This site on the 2'-5' RNA ligase superfamily protein from Actinomycetes poses a mixed chemical problem. Aromatic and aliphatic side chains offer surfaces to bury, but they lie among histidines, threonines and aspartates, polar groups that need partners once a binder displaces their water.

Target sequence: MGDAGHSVLQIPVPELEEFVRGRHAHYDPGFVSADPAFVHAHVTALGPFLPSLDGHARERLTAVVARTTPFEVVLERVATFPDGIIHLVPEPARPFQELTMRLFAAFPECPPYAGAYDEVLPHLTLDLRSSEVSEASTRAALADLLPVRVHAERLDLAWWADGDCRLLESWQLGAV

Starting minibinder, 66 residues: IDEVDGLKVLQEKDYTYEGIPYRVFSAAEDEEGPVEFKALSDDPDADVDEALPTLKKQLLLYILSQ

Folding the sequences together gives this model.
Amino acid sequence: MGDAGHSVLQIPVPELEEFVRGRHAHYDPGFVSADPAFVHAHVTALGPFLPSLDGHARERLTAVVARTTPFEVVLERVATFPDGIIHLVPEPARPFQELTMRLFAAFPECPPYAGAYDEVLPHLTLDLRSSEVSEASTRAALADLLPVRVHAERLDLAWWADGDCRLLESWQLGAV
Amino acid sequence: IDEVDGLKVLQEKDYTYEGIPYRVFSAAEDEEGPVEFKALSDDPDADVDEALPTLKKQLLLYILSQ
């Protein structure tokens, strides 16, 4: 059910925040968070997620977080989905895929990407293809920033709403 | 917010404007074209043209959040 906002479980990538936040600002100032803890640049672990987190859901989420070991990936390859979303592909992808599948098993009411793809395809969204933005122009804009080594150690529960993008809660992977 | 008109919408999703639900659609599967929104209610207050700027922002924010 769509309403004014939605939540996403995400792995922040602050190394790319300046670029990604800049693209959000380009599209609409309401897409830029006033919360200094919110990181726009991220790899989605599971989204859309729950509209609110009650005690039972929190227990399930905490259990997944506790058994997920922090991991490292590299972001270098730029690609474009068939719908025009230009993104970075984490390598290796498997740790993200496994995290998403563990979350989906715990939260079957939240299918990954609402079934938009045949498989879980971890990615960091960079921009949208248009007459002025292409995969090639995006790759050129990032040339001095890539490759990025990501140490995935924190899972954020983020709220995304026009004028109200903020961090709701955060967990350290592997911690009890 | 016209930038979403060039994107393909690969899945239907519902958005709410002033309590009335709308659903987003792409044009034909193999054609480029503007995304379309349709009211999911017979409520006489439903007005796609009035809702459109807000619905496009919601769609764009959703895309960027993924």

All structures and outcomes here were computed, and none was measured experimentally.

The starting binder relied mainly on its C-terminal helix. Leu60, Leu61 and Leu64 gathered around target Phe31, Lys57 formed salt bridges with target Asp28 and Asp162, and Ser65 hydrogen-bonded to target His6. Each design was made from, and compared with, the best one so far, called the baseline.

## Design 1: positions 16 and 61

With T16V and L61N, predicted affinity was far higher. In the helix, Asn61 gave up contact with target Trp160 but hydrogen-bonded to the backbone of target Ala161. Val16, in the first strand, only grazed the target's N-terminus. Elsewhere, binder Gln11, Tyr15 and Glu31 gained interactions with target Asp83, Ala4 and Arg129, respectively. Neither mutation could be credited alone, and both entered the baseline.

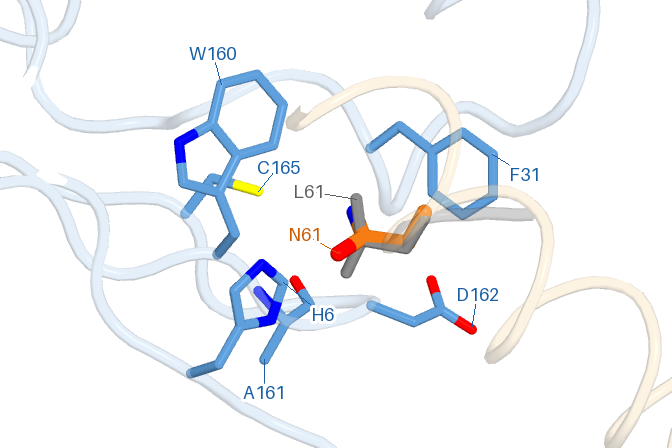
L61N, with the old side chain in gray, the new in orange, and target residues including Phe31, Trp160 and Ala161 in blue. Dashes in these pictures mark polar contacts in a single prediction; some don't hold up in repeat predictions, and the text doesn't count them.

## Design 2: positions 13, 29 and 61

The modelled interface improved with K13Q, E29K and N61L. Restored Leu61 traded the hydrogen bond for packing against target Trp160 and Cys165, while keeping Phe31 and Ala161. Leucine plausibly suited this nonpolar patch better, although indirect effects of strand Gln13 and loop Lys29, neither in lasting contact with the target, could not be excluded. All three joined Val16 in the baseline.

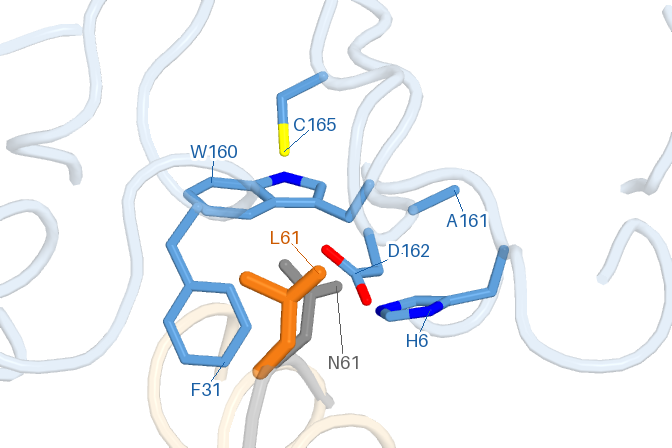
N61L beside target Phe31, Trp160, Ala161 and Cys165.

## Design 3: positions 32 and 65

E32V with S65A came out far behind in the prediction, leaving the baseline unchanged. Ala65 kept the backbone hydrogen bonds to target His42 and Thr44 but had no hydroxyl for His6. In the loop, Val32 lost a marginal contact with target Arg129, and the binder shifted. The missing hydroxyl was a plausible cause, though it was not tested alone.

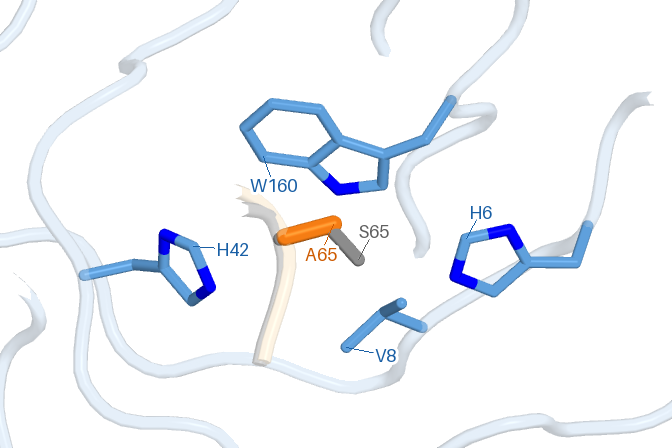
S65A near target His6, His42 and Trp160.

## Design 4: positions 31 and 63

Predicted affinity stayed about level with E31D and I63L, and neither was kept. Binder Asp31 preserved the hydrogen bond to target Arg129, as suits an interaction made through the backbone. Leu63 only brushed target Ile85 and Thr125, where isoleucine had rested against Ile85 and Leu128, suggesting some tolerance for looser aliphatic packing.

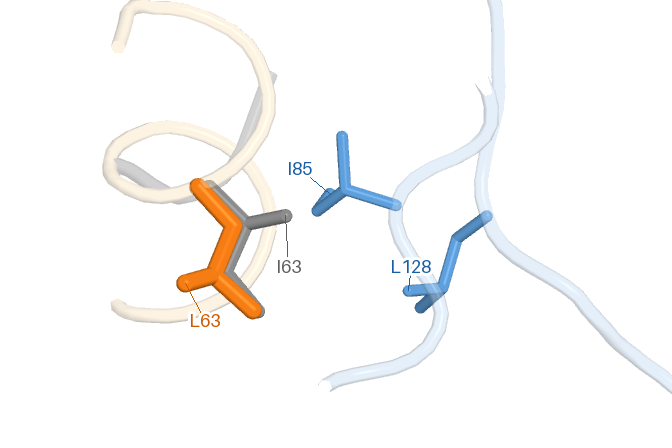
I63L opposite target Ile85 and Leu128.

## Design 5: positions 32, 61 and 63

E32Q, L61R and I63Y were expected to reduce affinity sharply and were dropped. Arg61 formed salt bridges with target Asp28 and Asp162 but left Trp160, Ala161 and Cys165, while binder Lys57 lost its own bridge. Tyr63 exchanged target Leu128 for Asp83, and Gln32 gained a backbone hydrogen bond to target Arg129. The new polar contacts apparently could not repay the lost nonpolar packing.

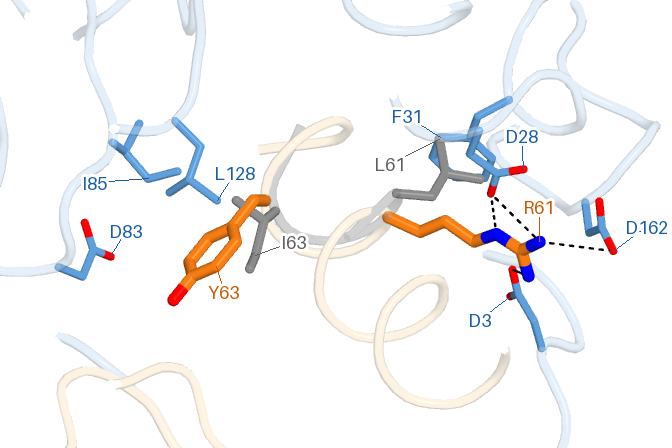
L61R and I63Y with target Asp28, Phe31, Asp83, Ile85 and Asp162.

## Design 6: positions 28 and 65

The modelled interface deteriorated greatly under A28S and S65F, so the baseline stood. Binder Ser28, in the second strand, remained at the fringe of target Arg129. Phe65 reached target His24, Phe31 and Trp160 but forfeited the hydrogen bonds to His6, His42 and Thr44. The binder moved, probably because the ring could not fit where serine had sat.

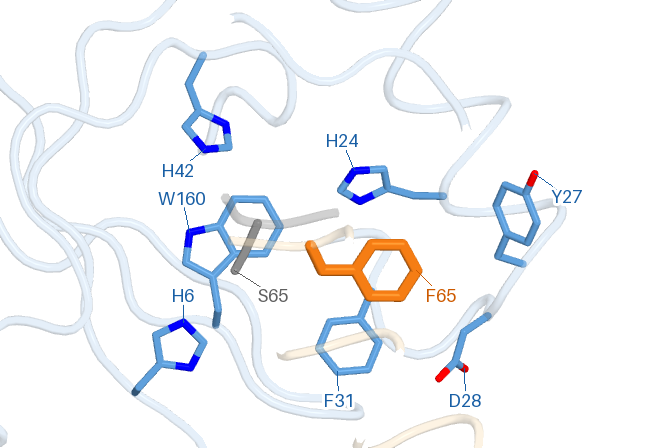
S65F among target His6, His24, Phe31, His42 and Trp160.

## Design 7: positions 11 and 61

Q11V and L61Y gave much lower predicted affinity and were not retained. Val11 still touched target Asp83, but its side chain could not hydrogen-bond to it. Tyr61 kept all of leucine's partners, while binder Tyr15 and Gln58 lost target Ala4. Either the missing bond or the accommodation of a larger ring could have been responsible.

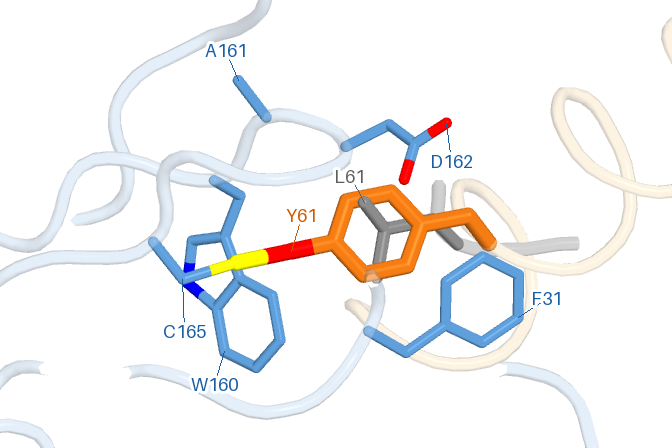
L61Y against target Phe31, Trp160, Ala161 and Cys165.

## Design 8: positions 11, 16 and 31

Together, Q11R, V16E and E31D were expected to hurt considerably, and the baseline held. The binder shifted, with Arg11 detached from target Asp83 and Asp31 from target Arg129. Binder position 16 had no stable contact before or after. Since E31D had been tolerated in design 4, the new charges on the first strand were the likelier causes.

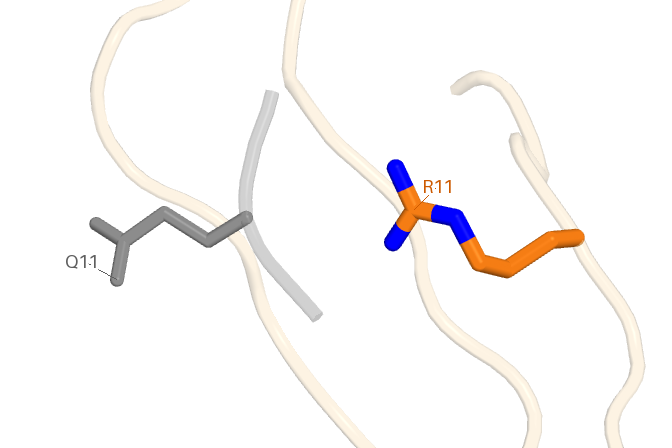
Q11R, with the old binder laid onto the new pose and no target residue near enough to draw.

## Design 9: positions 32 and 33

E32Q and G33K made little difference to the prediction and were not carried forward. Gln32 stayed in glancing contact with target Arg129, and Lys33 kept glycine's backbone hydrogen bond to it. This loop evidently could accept different side chains, even in place of glycine, while its backbone stayed engaged.

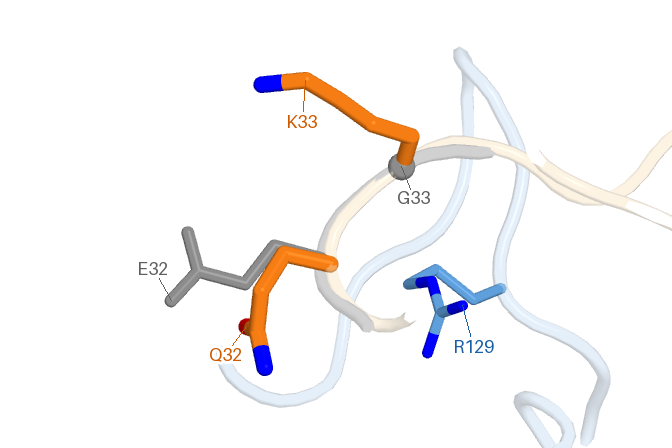
G33K and E32Q next to target Arg129.

## Design 10: positions 62, 63 and 64

The helix mutations Y62H, I63V and L64H fell far behind the baseline in the prediction and were discarded. His62 lost tyrosine's packing against target His6 and Pro48, and the shorter Val63 held target Ile85 but not Leu128. His64 still lay against target His24 and Phe31 and added Tyr27. A smaller nonpolar surface on the helix was a reasonable collective explanation.

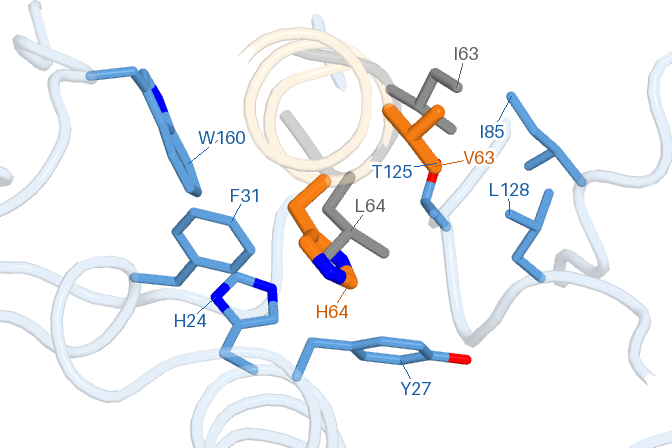
L64H and I63V near target His24, Tyr27, Phe31, Ile85 and Leu128.

## Design 11: positions 11 and 33

Predicted affinity was far lower with Q11R and G33S, and neither was adopted. Arg11 lost the hydrogen bond to target Asp83, Ser33 lost the one to target Arg129, and binder Val35 moved onto target His6 and Pro48. Despite its complementary charge, arginine again failed to pair with the aspartate.

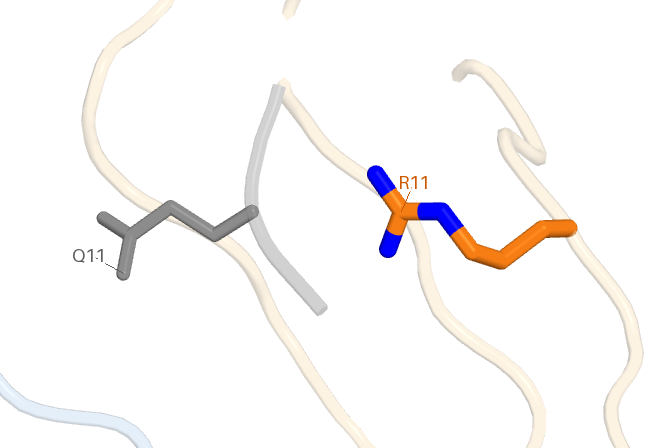
Q11R, with the old binder superimposed on the new pose and no target residue within drawing range.

## Design 12: positions 10 and 63

L10Y and I63Q were expected to hurt substantially, so the baseline remained. Tyr10, in the first strand, lost leucine's contact with target Asp83, and neighbouring Gln11 lost its hydrogen bond there. Gln63 retained target Leu128 but not Ile85. An amide is probably a poor match for those aliphatic residues, although the strand's disengagement may have mattered as much.

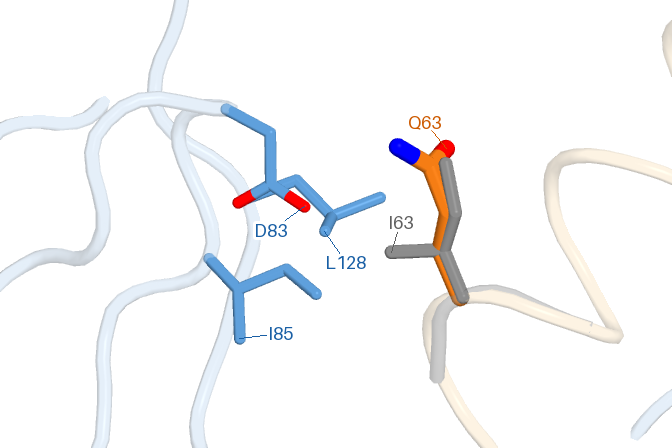
I63Q with target Asp83, Ile85 and Leu128.

## Design 13: positions 37 and 61

With F37V and L61A, the modelled interface deteriorated markedly, and both were dropped. Val37, in the third strand, no longer reached target Leu128. Ala61 touched only target Phe31, giving up Trp160, Ala161 and Cys165. Both mutations shortened hydrophobic side chains, which probably left these surfaces poorly covered.

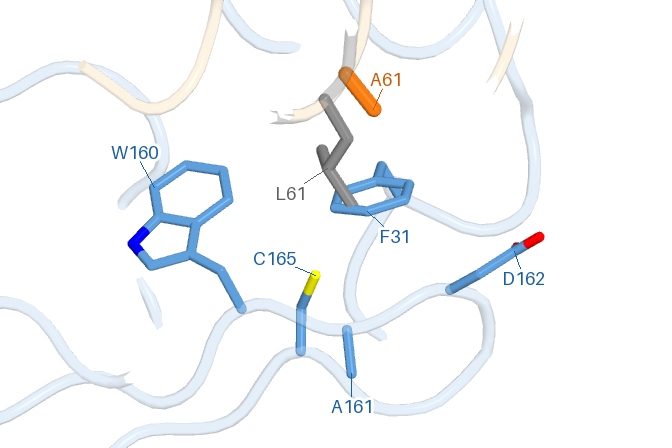
L61A facing target Phe31, Trp160, Ala161 and Cys165.

## Design 14: positions 11, 62 and 64

Q11K, Y62M and L64D were expected to reduce affinity greatly and did not enter the baseline. Lys11 formed a salt bridge with target Asp83, but Met62 lost target Pro48 and Asp64 lost target Phe31. Placing a carboxylate in aromatic surroundings likely carried a desolvation cost, though its share was not isolated.

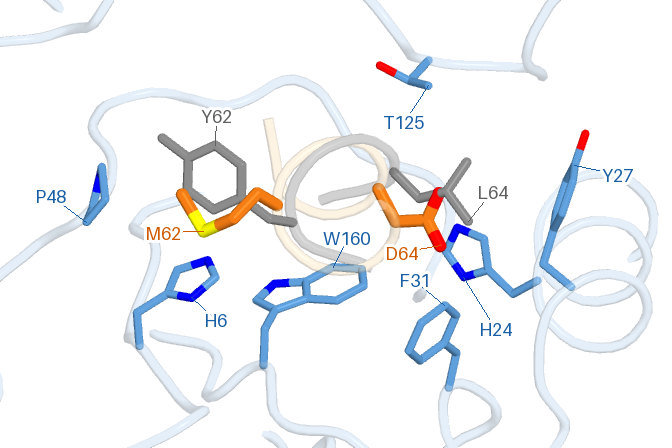
L64D and Y62M amid target His6, His24, Phe31 and Pro48.

## Design 15: positions 16 and 33

The pair V16T and G33S came out far behind in the prediction and was set aside. Ser33 lost the backbone bond to target Arg129 and merely skimmed Ala114 as the binder repositioned. Thr16, like valine, had no persistent partner, so contacts did not explain any role it played. Because Lys33 had been tolerated, a strict need for glycine could not be the reason.

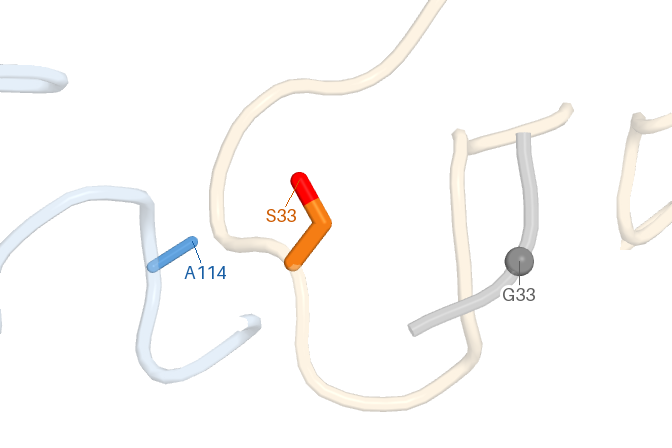
G33S near target Ala114, with the old binder laid onto the new pose.

## Design 16: positions 31 and 60

E31G and L60N left predicted affinity much lower and the baseline intact. Binder Gly31 lost the backbone bond to target Arg129, perhaps through added loop flexibility. Asn60 kept target Phe31 but lost Tyr27, consistent with a polar amide covering aromatic rings less well than leucine. The binder also shifted and lost contacts with target Asp83.

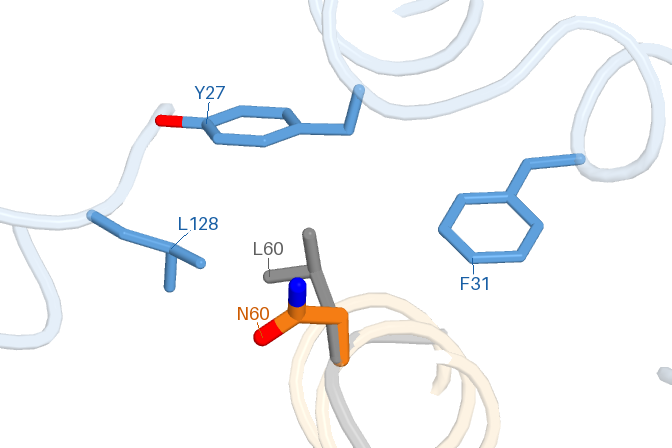
L60N beside target Tyr27, Phe31 and Leu128.

## Design 17: positions 10, 37 and 61

The modelled interface deteriorated severely with L10E, F37A and L61F, none of which was kept. Glu10 gained a backbone hydrogen bond with target Asp83, but Ala37 lost target Leu128, and Phe61 exchanged target Trp160 for Asp162. The binder moved and loop bonds to target Arg129 broke, possibly because Phe37 had helped seat that region.

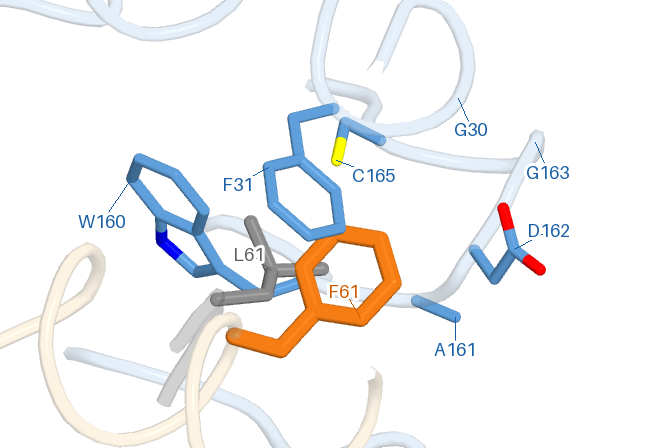
L61F among target Phe31, Trp160, Asp162 and Cys165.

## Design 18: positions 32, 60 and 66

E32W, L60I and Q66M were expected to hurt heavily, and the baseline stayed. Each added packing: Trp32 against target Ala116, Ile60 against target Leu128, and terminal Met66 against target Val8, Gly47, Pro48 and Tyr113. However, the binder shifted and its first strand lost target Asp83 and Ala4, which may have outweighed those local gains.

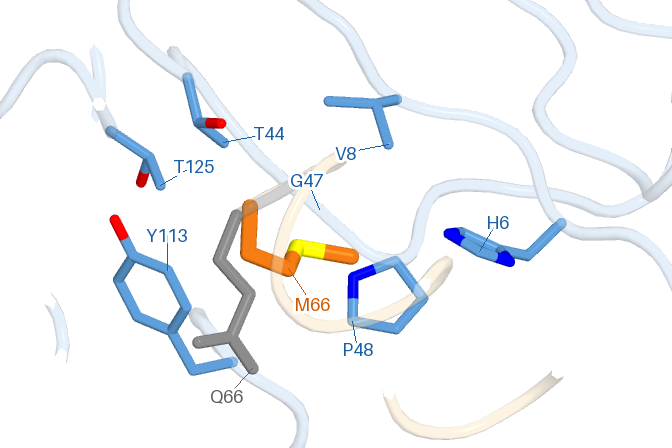
Q66M surrounded by target Val8, Thr44, Pro48 and Tyr113.

## The resulting binder

Design 2 was the best overall, far ahead of the start in the prediction.

Final sequence: IDEVDGLKVLQEQDYVYEGIPYRVFSAAKDEEGPVEFKALSDDPDADVDEALPTLKKQLLLYILSQ

It differed from the start by K13Q, T16V and E29K. None of these residues made a stable target contact, so direct contacts did not explain the gain. They may have influenced how the strands and loop sat against the target.

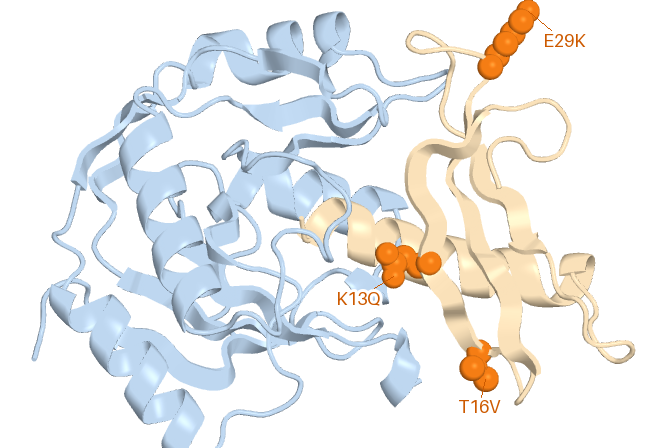
The final complex, with the target in pale blue, the binder in pale orange, and the K13Q, T16V and E29K side chains as orange spheres.

## What this target wants

The predictions favored a helix with leucines at 60, 61 and 64 around target Phe31, with Leu61 also reaching target Trp160 and Cys165. Supporting these were an aliphatic residue at 63 near target Ile85, Tyr62 against target His6 and Pro48, and Lys57 paired with target Asp28. At the helix end, they favored a small Ser65, offering its hydroxyl to target His6 and its backbone to His42 and Thr44.

Beyond the helix, the preferred arrangement placed Leu10 and Gln11 at target Asp83, Tyr15 at target Ala4, Phe37 on target Leu128, and the backbone of binder loop 31–35 along target Arg129. Since mutations always came in groups, individual preferences remain inferences. With that caution, the predictions favored avoiding charged or shortened residues on the hydrophobic face, bulk at 65, arginine at 11, serine at 33, and extra packing gained at the expense of the strand and loop contacts.